Nanobody design against the endoribonuclease YbeY

The target is the endoribonuclease YbeY from Candidatus Uhrbacteria.

Target sequence: MIVFEVNFGTLKGGQRVPRRRIAAVFGATSRILKLSGRRSVSVAFVNTPAMRQLNEAYHGERGVTDVLAFPSDALSGRDGYLGEIVLHYSRAKQQAQARGVSVRRELDLLLVHGLLHLLGYDHDTDTKRARMFRLQDRILNL

Starting nanobody, numbered sequentially along the chain, as is the target: DVQLQESGGGLVQAGGSLRLSCAASGSSLRIAYGGWWRQAPGKEREFVARIIGDIVTRLADSVKGRFTISIDSAENTLALQMNRLKPEDTAVYYCFAWFGREYWGQGTQVTVSS

Here is the predicted structure of the unmutated complex.
Amino acid sequence: MIVFEVNFGTLKGGQRVPRRRIAAVFGATSRILKLSGRRSVSVAFVNTPAMRQLNEAYHGERGVTDVLAFPSDALSGRDGYLGEIVLHYSRAKQQAQARGVSVRRELDLLLVHGLLHLLGYDHDTDTKRARMFRLQDRILNL
Amino acid sequence: DVQLQESGGGLVQAGGSLRLSCAASGSSLRIAYGGWWRQAPGKEREFVARIIGDIVTRLADSVKGRFTISIDSAENTLALQMNRLKPEDTAVYYCFAWFGREYWGQGTQVTVSS
């Protein structure tokens, strides 16, 4: 079971993903991966300046990105805390438009993507990338 | 070479307040991700608070409503405002911040007398 807290930062009204939607996405991930035990995640929507700073600190790259995943340290992980998924709404909206999907659908994808990273999946090889994307499609019923 | 230095610790009476500060040096990057842990004598290190950007992502139940974590981007410091202090808050407080990996400060002593 994956429990979570979400902080929407400065997002308002319709920009905020319903908590029940986040729960559904994380629940589907837990079922498909057959995860046991209680896990917890923090979800945060940050503004452009914060994402720029985080992206530089985490990846060493300038600019903003759509999602970052910060795995917990060993001490925090003993409680089942996986870490943080950090999203940038405006970047997700741009990507949704480019893909021809709703922003809510794009945010679902980014939430799954971040969660898989916190669970130890990555895409630093073609094989791992293909596996990770197939898992994302299964979780989102694509 | 990143170094973190805590300040603002000391002795305070129960019910009082302290403000801890954590300054980063040795990097051109600004603090965007950090937090606080504490360790009381004879006990395991305990999580206190975590912040990403201007978003508090995790706060220990024992300090909710009493402690506030913030980042001052202009000063490049991480702060912990501690109000309504209790004797059980007595500990060495360590800051950490992320600059490609976690960096830890040396710790600052907070002692709350009854």

All structures and binding effects described here come from a structure prediction model; none was measured in a laboratory.

The effect of A32G + I52L on binding is predicted to be neutral, so the template stays as it is. Ala32, in CDR1, rests on YbeY Gln53 and Leu54, and glycine keeps only marginal contact there. Ile52, in CDR2, packs against YbeY Leu54, Phe70, Glu84 and Val86; leucine keeps all but Val86. The binder's Arg50 side chain gains hydrogen bonds to the backbones of Phe70 and Pro71, while the backbone of its Thr57 loses one to Ser42. These gains and losses may roughly cancel.

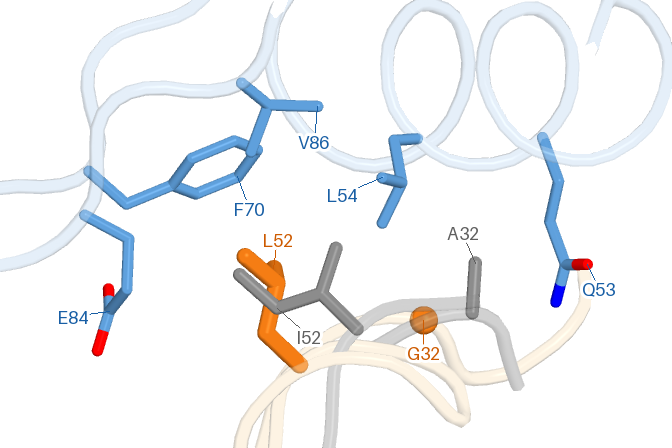
A32G and I52L near YbeY Gln53, Leu54, Phe70, Glu84 and Val86, with the old side chains in gray, the new ones in orange and the target's residues in blue. These views use one predicted model apiece and draw its polar contacts as dashes; the text follows the consensus of the predictions, so the two can differ.

Versus the template, the V56R + T57N variant is probably the weaker binder, and it is not carried forward. Both positions are in CDR2. Val56 lies only lightly against YbeY Asn7, while Thr57 makes a backbone hydrogen bond to Ser42 and packs on Glu84. The variant's placement is too uncertain to read new contacts from. Arginine is much larger than valine and charged, which may disturb this edge of the interface, but the pair is not separated.

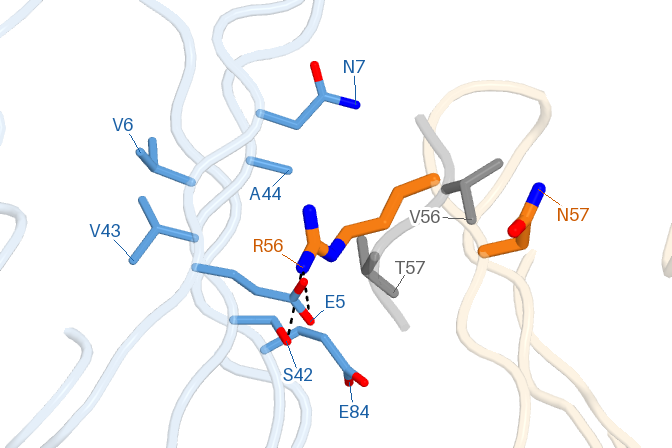
V56R and T57N, with YbeY Glu5, Val6, Asn7, Ser42, Val43, Ala44 and Glu84.

The Y33I + I52Y candidate is predicted to compromise affinity for the target, and the template is kept. In CDR1, Tyr33 stacks its side chain on YbeY Phe70. In CDR2, Ile52 fills a mostly hydrophobic spot formed by Leu54, Phe70, Val86 and the flank of Glu84. The model does not settle on a reliable arrangement for the variant. One plausible reason is that tyrosine is bulkier than isoleucine and brings a polar hydroxyl to that spot.

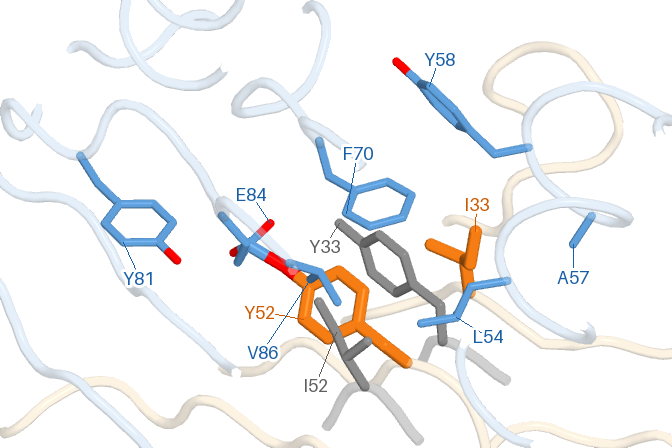
Y33I and I52Y, with YbeY Leu54, Ala57, Tyr58, Phe70, Tyr81, Glu84 and Val86.

By the model's estimate, L29I + R30S renders the binder no more or less sticky toward the target, so the template stands. Both residues are in CDR1 and begin with little to lose: Leu29 only grazes YbeY Glu56 and Ala57, and Arg30 grazes Gln53. Isoleucine has no steady contact, and serine keeps the slight one. Elsewhere, the binder's Trp37 comes to rest on Asp73, and its Arg50 side chain bonds to the backbone of Pro71. Such weak starting contacts probably explain the small effect.

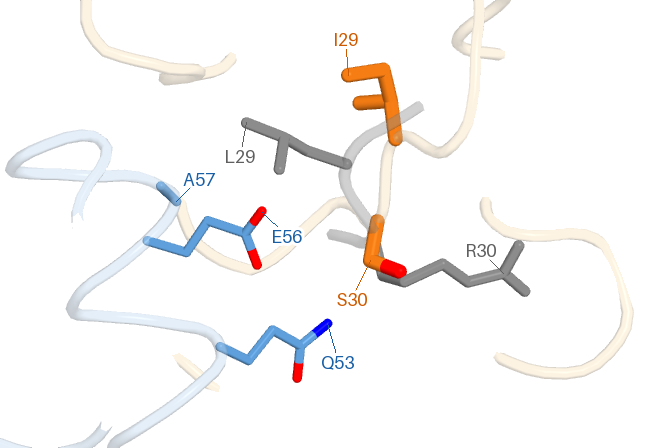
L29I and R30S, with YbeY Gln53, Glu56 and Ala57.

The predicted interface of I55N + W98L with the target is likely worse than that of the template, which remains in use. Ile55, in CDR2, packs on YbeY Asn7 and Ala44; Trp98, in CDR3, packs on Tyr58. What replaces those contacts is unclear, because the variant is not placed with confidence. Asparagine is polar where isoleucine is hydrophobic, which may weaken the CDR2 contact, though the share due to W98L is unknown.

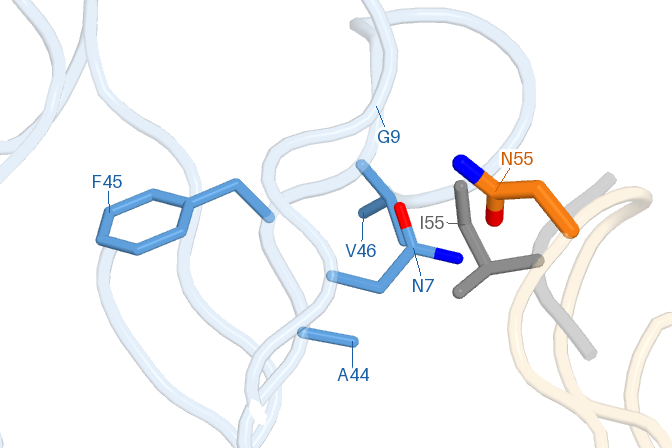
I55N, with YbeY Asn7, Gly9, Ala44, Phe45 and Val46.

The effect of Y33D + T57R on binding is predicted to be strongly negative, and the template is unchanged. The substitutions remove the CDR1 tyrosine that lies on YbeY Phe70 and the CDR2 threonine that contacts Ser42 and Glu84. No dependable new contacts can be described. Aspartate is a likely contributor, since its negative charge suits neither the hydrophobic ring of Phe70 nor the nearby acidic Glu84.

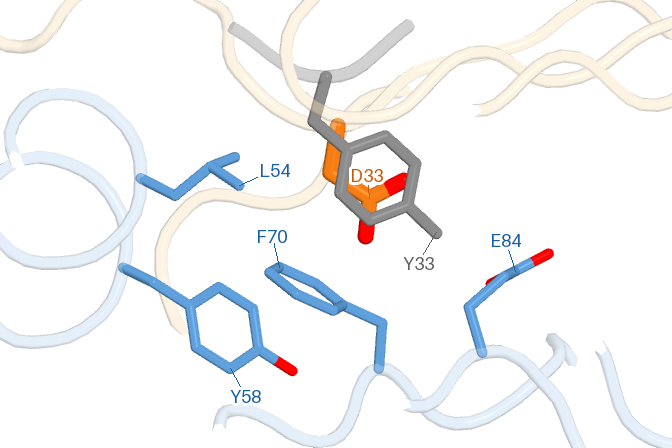
Y33D, with YbeY Leu54, Tyr58, Phe70 and Glu84.

Versus the template, the R30D + A32D variant is probably a much weaker binder, and it is set aside. In CDR1, Arg30 makes slight contact with YbeY Gln53, and Ala32 sits snugly on Gln53 and Leu54. The variant's own contacts remain unresolved. Placing two negative charges beside a patch that includes hydrophobic Leu54 is a plausible cause, although the two aspartates are not tested apart.

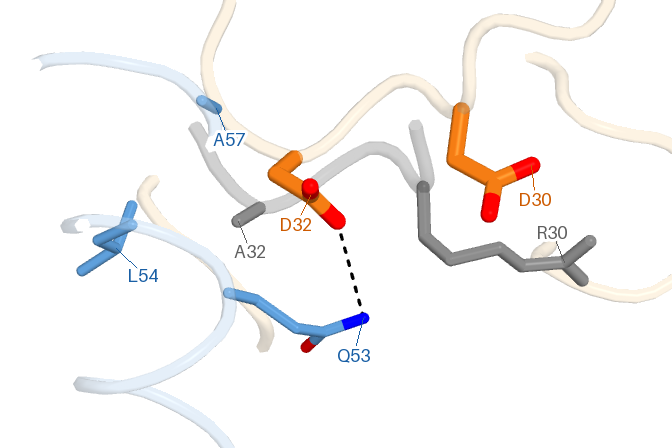
R30D and A32D, with YbeY Gln53, Leu54 and Ala57.

The A32L + E102I candidate is predicted to compromise affinity for the target severely, leaving the template in place. Ala32 packs on YbeY Gln53 and Leu54 from CDR1. Glu102, in CDR3, lies near Asp73, a pairing of like charges that isoleucine would remove. Any such relief does not rescue the pair. Leucine may simply be too large for the space alanine occupies, but the model offers no trustworthy pose to confirm it.

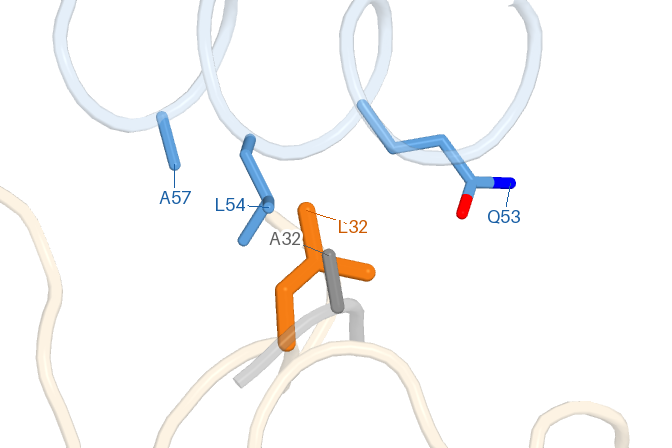
A32L, with YbeY Gln53, Leu54 and Ala57.

In this model, R58H + W98Q renders the binder stickier toward the target, and the candidate becomes the new template. Arg58, in CDR2, bonds to YbeY Ser76, forms a salt bridge with Asp79 and packs on Tyr81; histidine keeps only Tyr81. In CDR3, Trp98 packs on Tyr58, while glutamine makes marginal contact with Ala57 and Tyr58. The direct contacts therefore do not explain the gain. It may come from elsewhere: the binder's Arg50 side chain now bonds to the backbones of Phe70 and Pro71, its Ile55 reaches Val46, and its Glu102 no longer crowds Asp73.

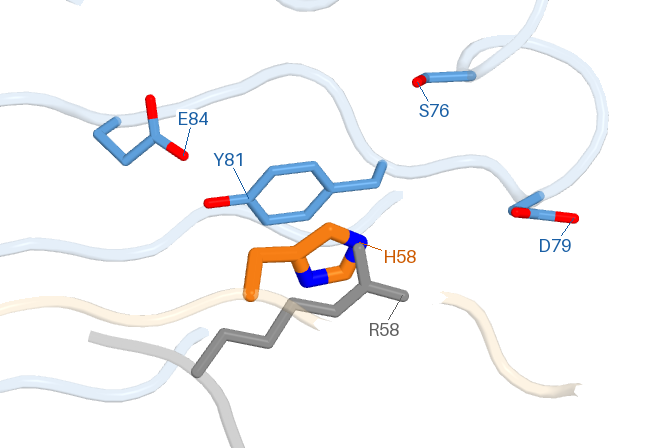
R58H, with YbeY Ser76, Asp79, Tyr81 and Glu84.

The predicted interface of R30Q + Y33R with the target is likely equal to that of the template, which is retained. Gln30 packs on YbeY Gln53, which Arg30 only skims. Tyr33 packs on Tyr58 and Phe70; arginine keeps Phe70 and adds a salt bridge with Glu84. In exchange, the binder's Arg50 loses its own salt bridge with Glu84 and its hydrogen bonds to the backbones of Phe70 and Pro71. One arginine seems to take over part of the other's role, with no net benefit.

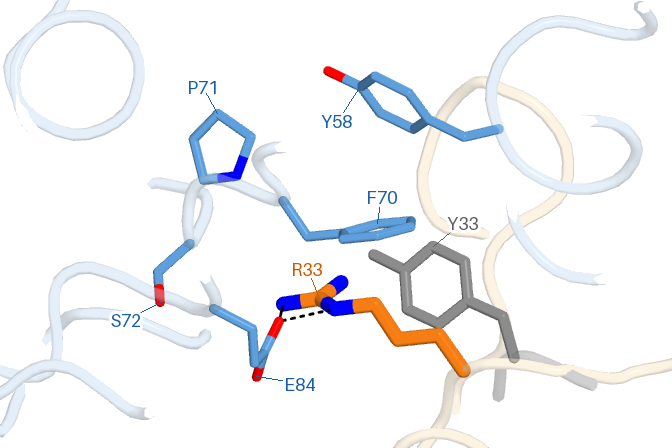
Y33R, with YbeY Tyr58, Phe70, Pro71, Ser72 and Glu84.

The effect of H58R + Q98F on binding is predicted to be negative, so neither substitution is kept. Arg58 regains its salt bridge with YbeY Asp79 and still packs on Tyr81, while Phe98 packs more fully on Ala57 and Tyr58. Against that, the binder's Arg50 loses a hydrogen bond to the backbone of Phe70, and its Ile55 loses Val46. The contacts are mixed and do not clearly explain the result; an added salt bridge is evidently no guarantee of a better prediction.

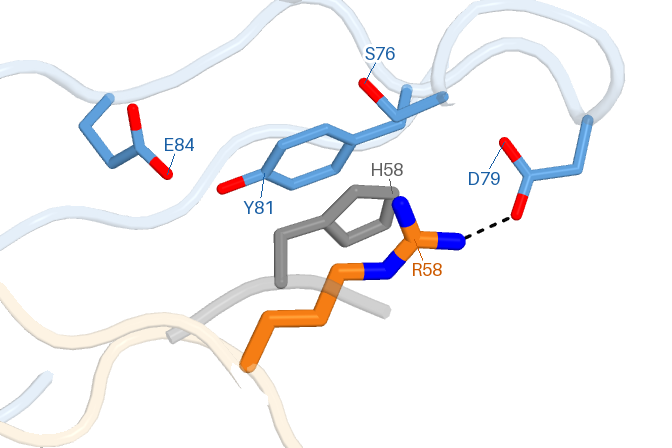
H58R, with YbeY Ser76, Asp79, Tyr81 and Glu84.

Versus the template, the I55H + V56T variant is probably a much weaker binder, and the template holds. In CDR2, Ile55 makes a backbone hydrogen bond to YbeY Asn7 and packs its side chain on Val46, while its neighbor Val56 packs on Ala44. The variant has no confidently modelled contacts to compare. Both substitutions put a more polar side chain where a hydrophobic one meets the target, which likely contributes.

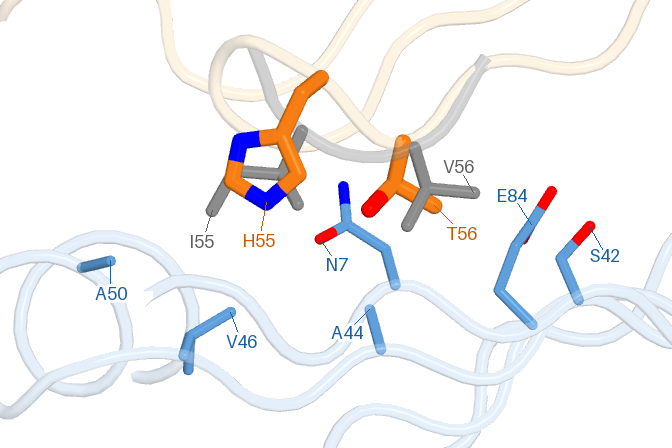
I55H and V56T, with the variant laid onto the earlier design's pose, and YbeY Asn7, Ser42, Ala44, Val46, Ala50 and Glu84.

The V56L + Q98F candidate is predicted to boost affinity for the target, and both substitutions enter the template. Val56 touches YbeY Ala44; the longer leucine packs on Ser42, Ala44 and Glu84. In CDR3, Phe98 packs on Tyr58, where glutamine made only marginal contact. Greater hydrophobic coverage is a reasonable explanation, but the two changes arrive together and the credit cannot be divided.

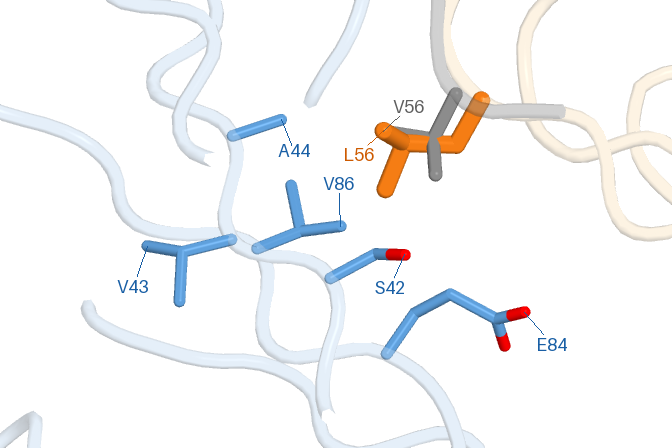
V56L, with YbeY Ser42, Val43, Ala44, Glu84 and Val86.

By the model's estimate, H58W + G100L renders the binder far less sticky toward the target, and the template is not altered. His58, in CDR2, packs on YbeY Tyr81. Gly100, in CDR3, forms a backbone-to-backbone hydrogen bond with Ala57. The variant's arrangement is unresolved. Both replacements are much bulkier, and a side chain at position 100 may interfere with that close backbone contact.

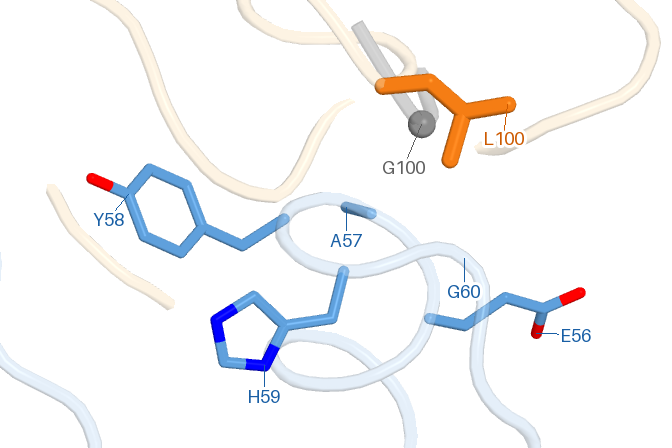
G100L, with YbeY Glu56, Ala57, Tyr58, His59 and Gly60.

The predicted interface of G53L + F98Q with the target is likely better than that of the template, and this candidate replaces it. Gly53, in CDR2, only brushes YbeY Leu54, whereas leucine packs on Ala50, Gln53 and Leu54. Gln98 still packs on Tyr58, and the backbone of the binder's Ile55 regains its hydrogen bond to Asn7. The new hydrophobic side chain at position 53 probably helps, though F98Q is never tested without it.

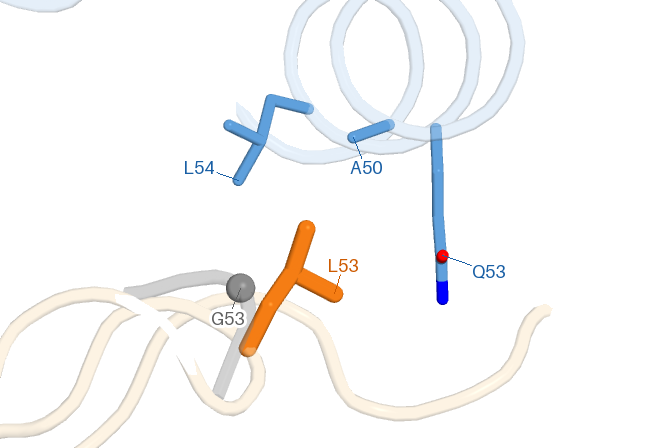
G53L, with YbeY Ala50, Gln53 and Leu54.

The effect of L53I + L56T on binding is predicted to be strongly negative, so both leucines stay. Ile53 still packs on YbeY Ala50 and Leu54 but gives up Gln53. Thr56 retains only faint contact with Ser42, Ala44 and Glu84, all of which Leu56 packs against. Threonine is smaller and more polar than leucine, which fits the lost packing, but the pair leaves each share of the damage open.

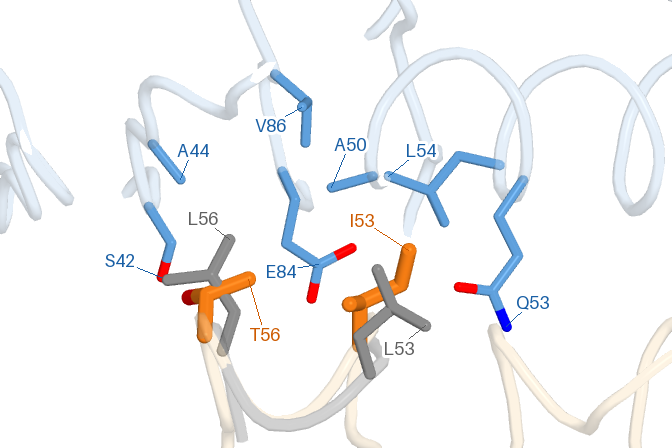
L53I and L56T, with YbeY Ser42, Ala44, Ala50, Gln53, Leu54, Glu84 and Val86.

Versus the template, the A32F + G100P variant is probably a much weaker binder, and it is dropped. Phe32 packs on YbeY Gln53, just as alanine does. Pro100 packs on Ala57 and Tyr58 but loses the backbone hydrogen bond with Ala57 that glycine makes. Contacts from the binder's Leu29 to Glu56, Leu53 to Gln53 and the Ile55 backbone to Asn7 also disappear. Proline's rigid ring, which limits backbone hydrogen bonding, may be part of the cause.

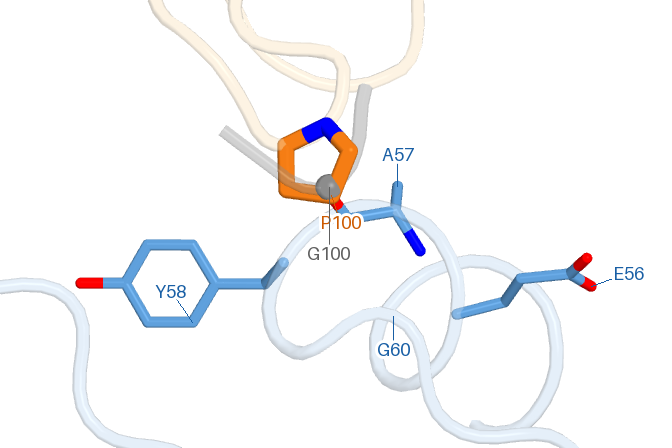
G100P, with YbeY Glu56, Ala57, Tyr58 and Gly60.

The Y33F + I55V candidate is predicted to boost affinity for the target, and it becomes the template. Phe33 packs on YbeY Tyr58 and Phe70, as tyrosine did. Val55 keeps both the backbone hydrogen bond to Asn7 and the packing on Val46. The binder's Leu53 even loses Gln53, so the listed contacts do not account for the gain. Removing tyrosine's polar hydroxyl beside Phe70 may help.

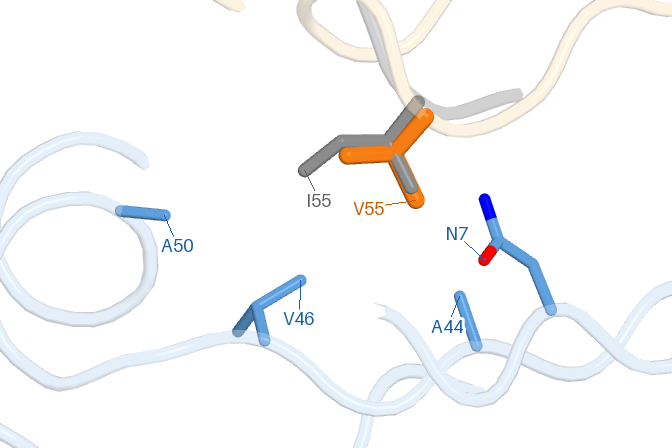
I55V, with YbeY Asn7, Ala44, Val46 and Ala50.

This last template is the overall best, predicted to bind far better than the starting nanobody through a confidently modelled interface. It combines Y33F, G53L, I55V, V56L, R58H and W98Q.

Final nanobody sequence: DVQLQESGGGLVQAGGSLRLSCAASGSSLRIAFGGWWRQAPGKEREFVARIILDVLTHLADSVKGRFTISIDSAENTLALQMNRLKPEDTAVYYCFAQFGREYWGQGTQVTVSS

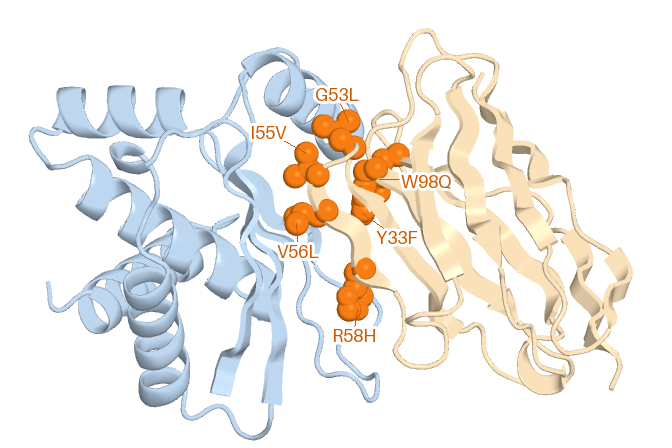
The whole final complex, with YbeY in pale blue, the nanobody in pale orange and the side chains that differ from the start as orange spheres.

What the predictions favor for this target is a hydrophobic CDR2 anchored by one arginine. Leucine at 53 and 56 and valine or isoleucine at 55 suit the surface around YbeY Ala44, Val46, Ala50 and Leu54; the polar or charged replacements tried at 55 and 56 all fall in losing pairs. Position 52 accepts isoleucine or leucine, while tyrosine appears only in a loser. Arg50, never varied, pairs with Glu84 and holds the backbones of Phe70 and Pro71, so it looks worth keeping.

In CDR1, position 33 favors an aromatic side chain on Phe70 and Tyr58. Arginine is tolerated there, but aspartate is best avoided. Position 32 seems to want a small residue: glycine is neutral, while leucine, phenylalanine and aspartate all occur in heavily losing pairs. In CDR3, Gly100 should probably stay, since both replacements accompany large losses and it bonds to the backbone of Ala57.

Other lessons are less certain. Histidine at 58 is in the best design, and both attempts to replace it lose, but always with a partner change. Position 98 gives no clear preference, as glutamine and phenylalanine each appear in improved designs. YbeY's acidic Asp73, Asp79 and Glu84 argue against adding negative charge nearby. The binder's Asp61 and Glu102 still sit close to Asp79 and Asp73, and whether replacing them would help remains open.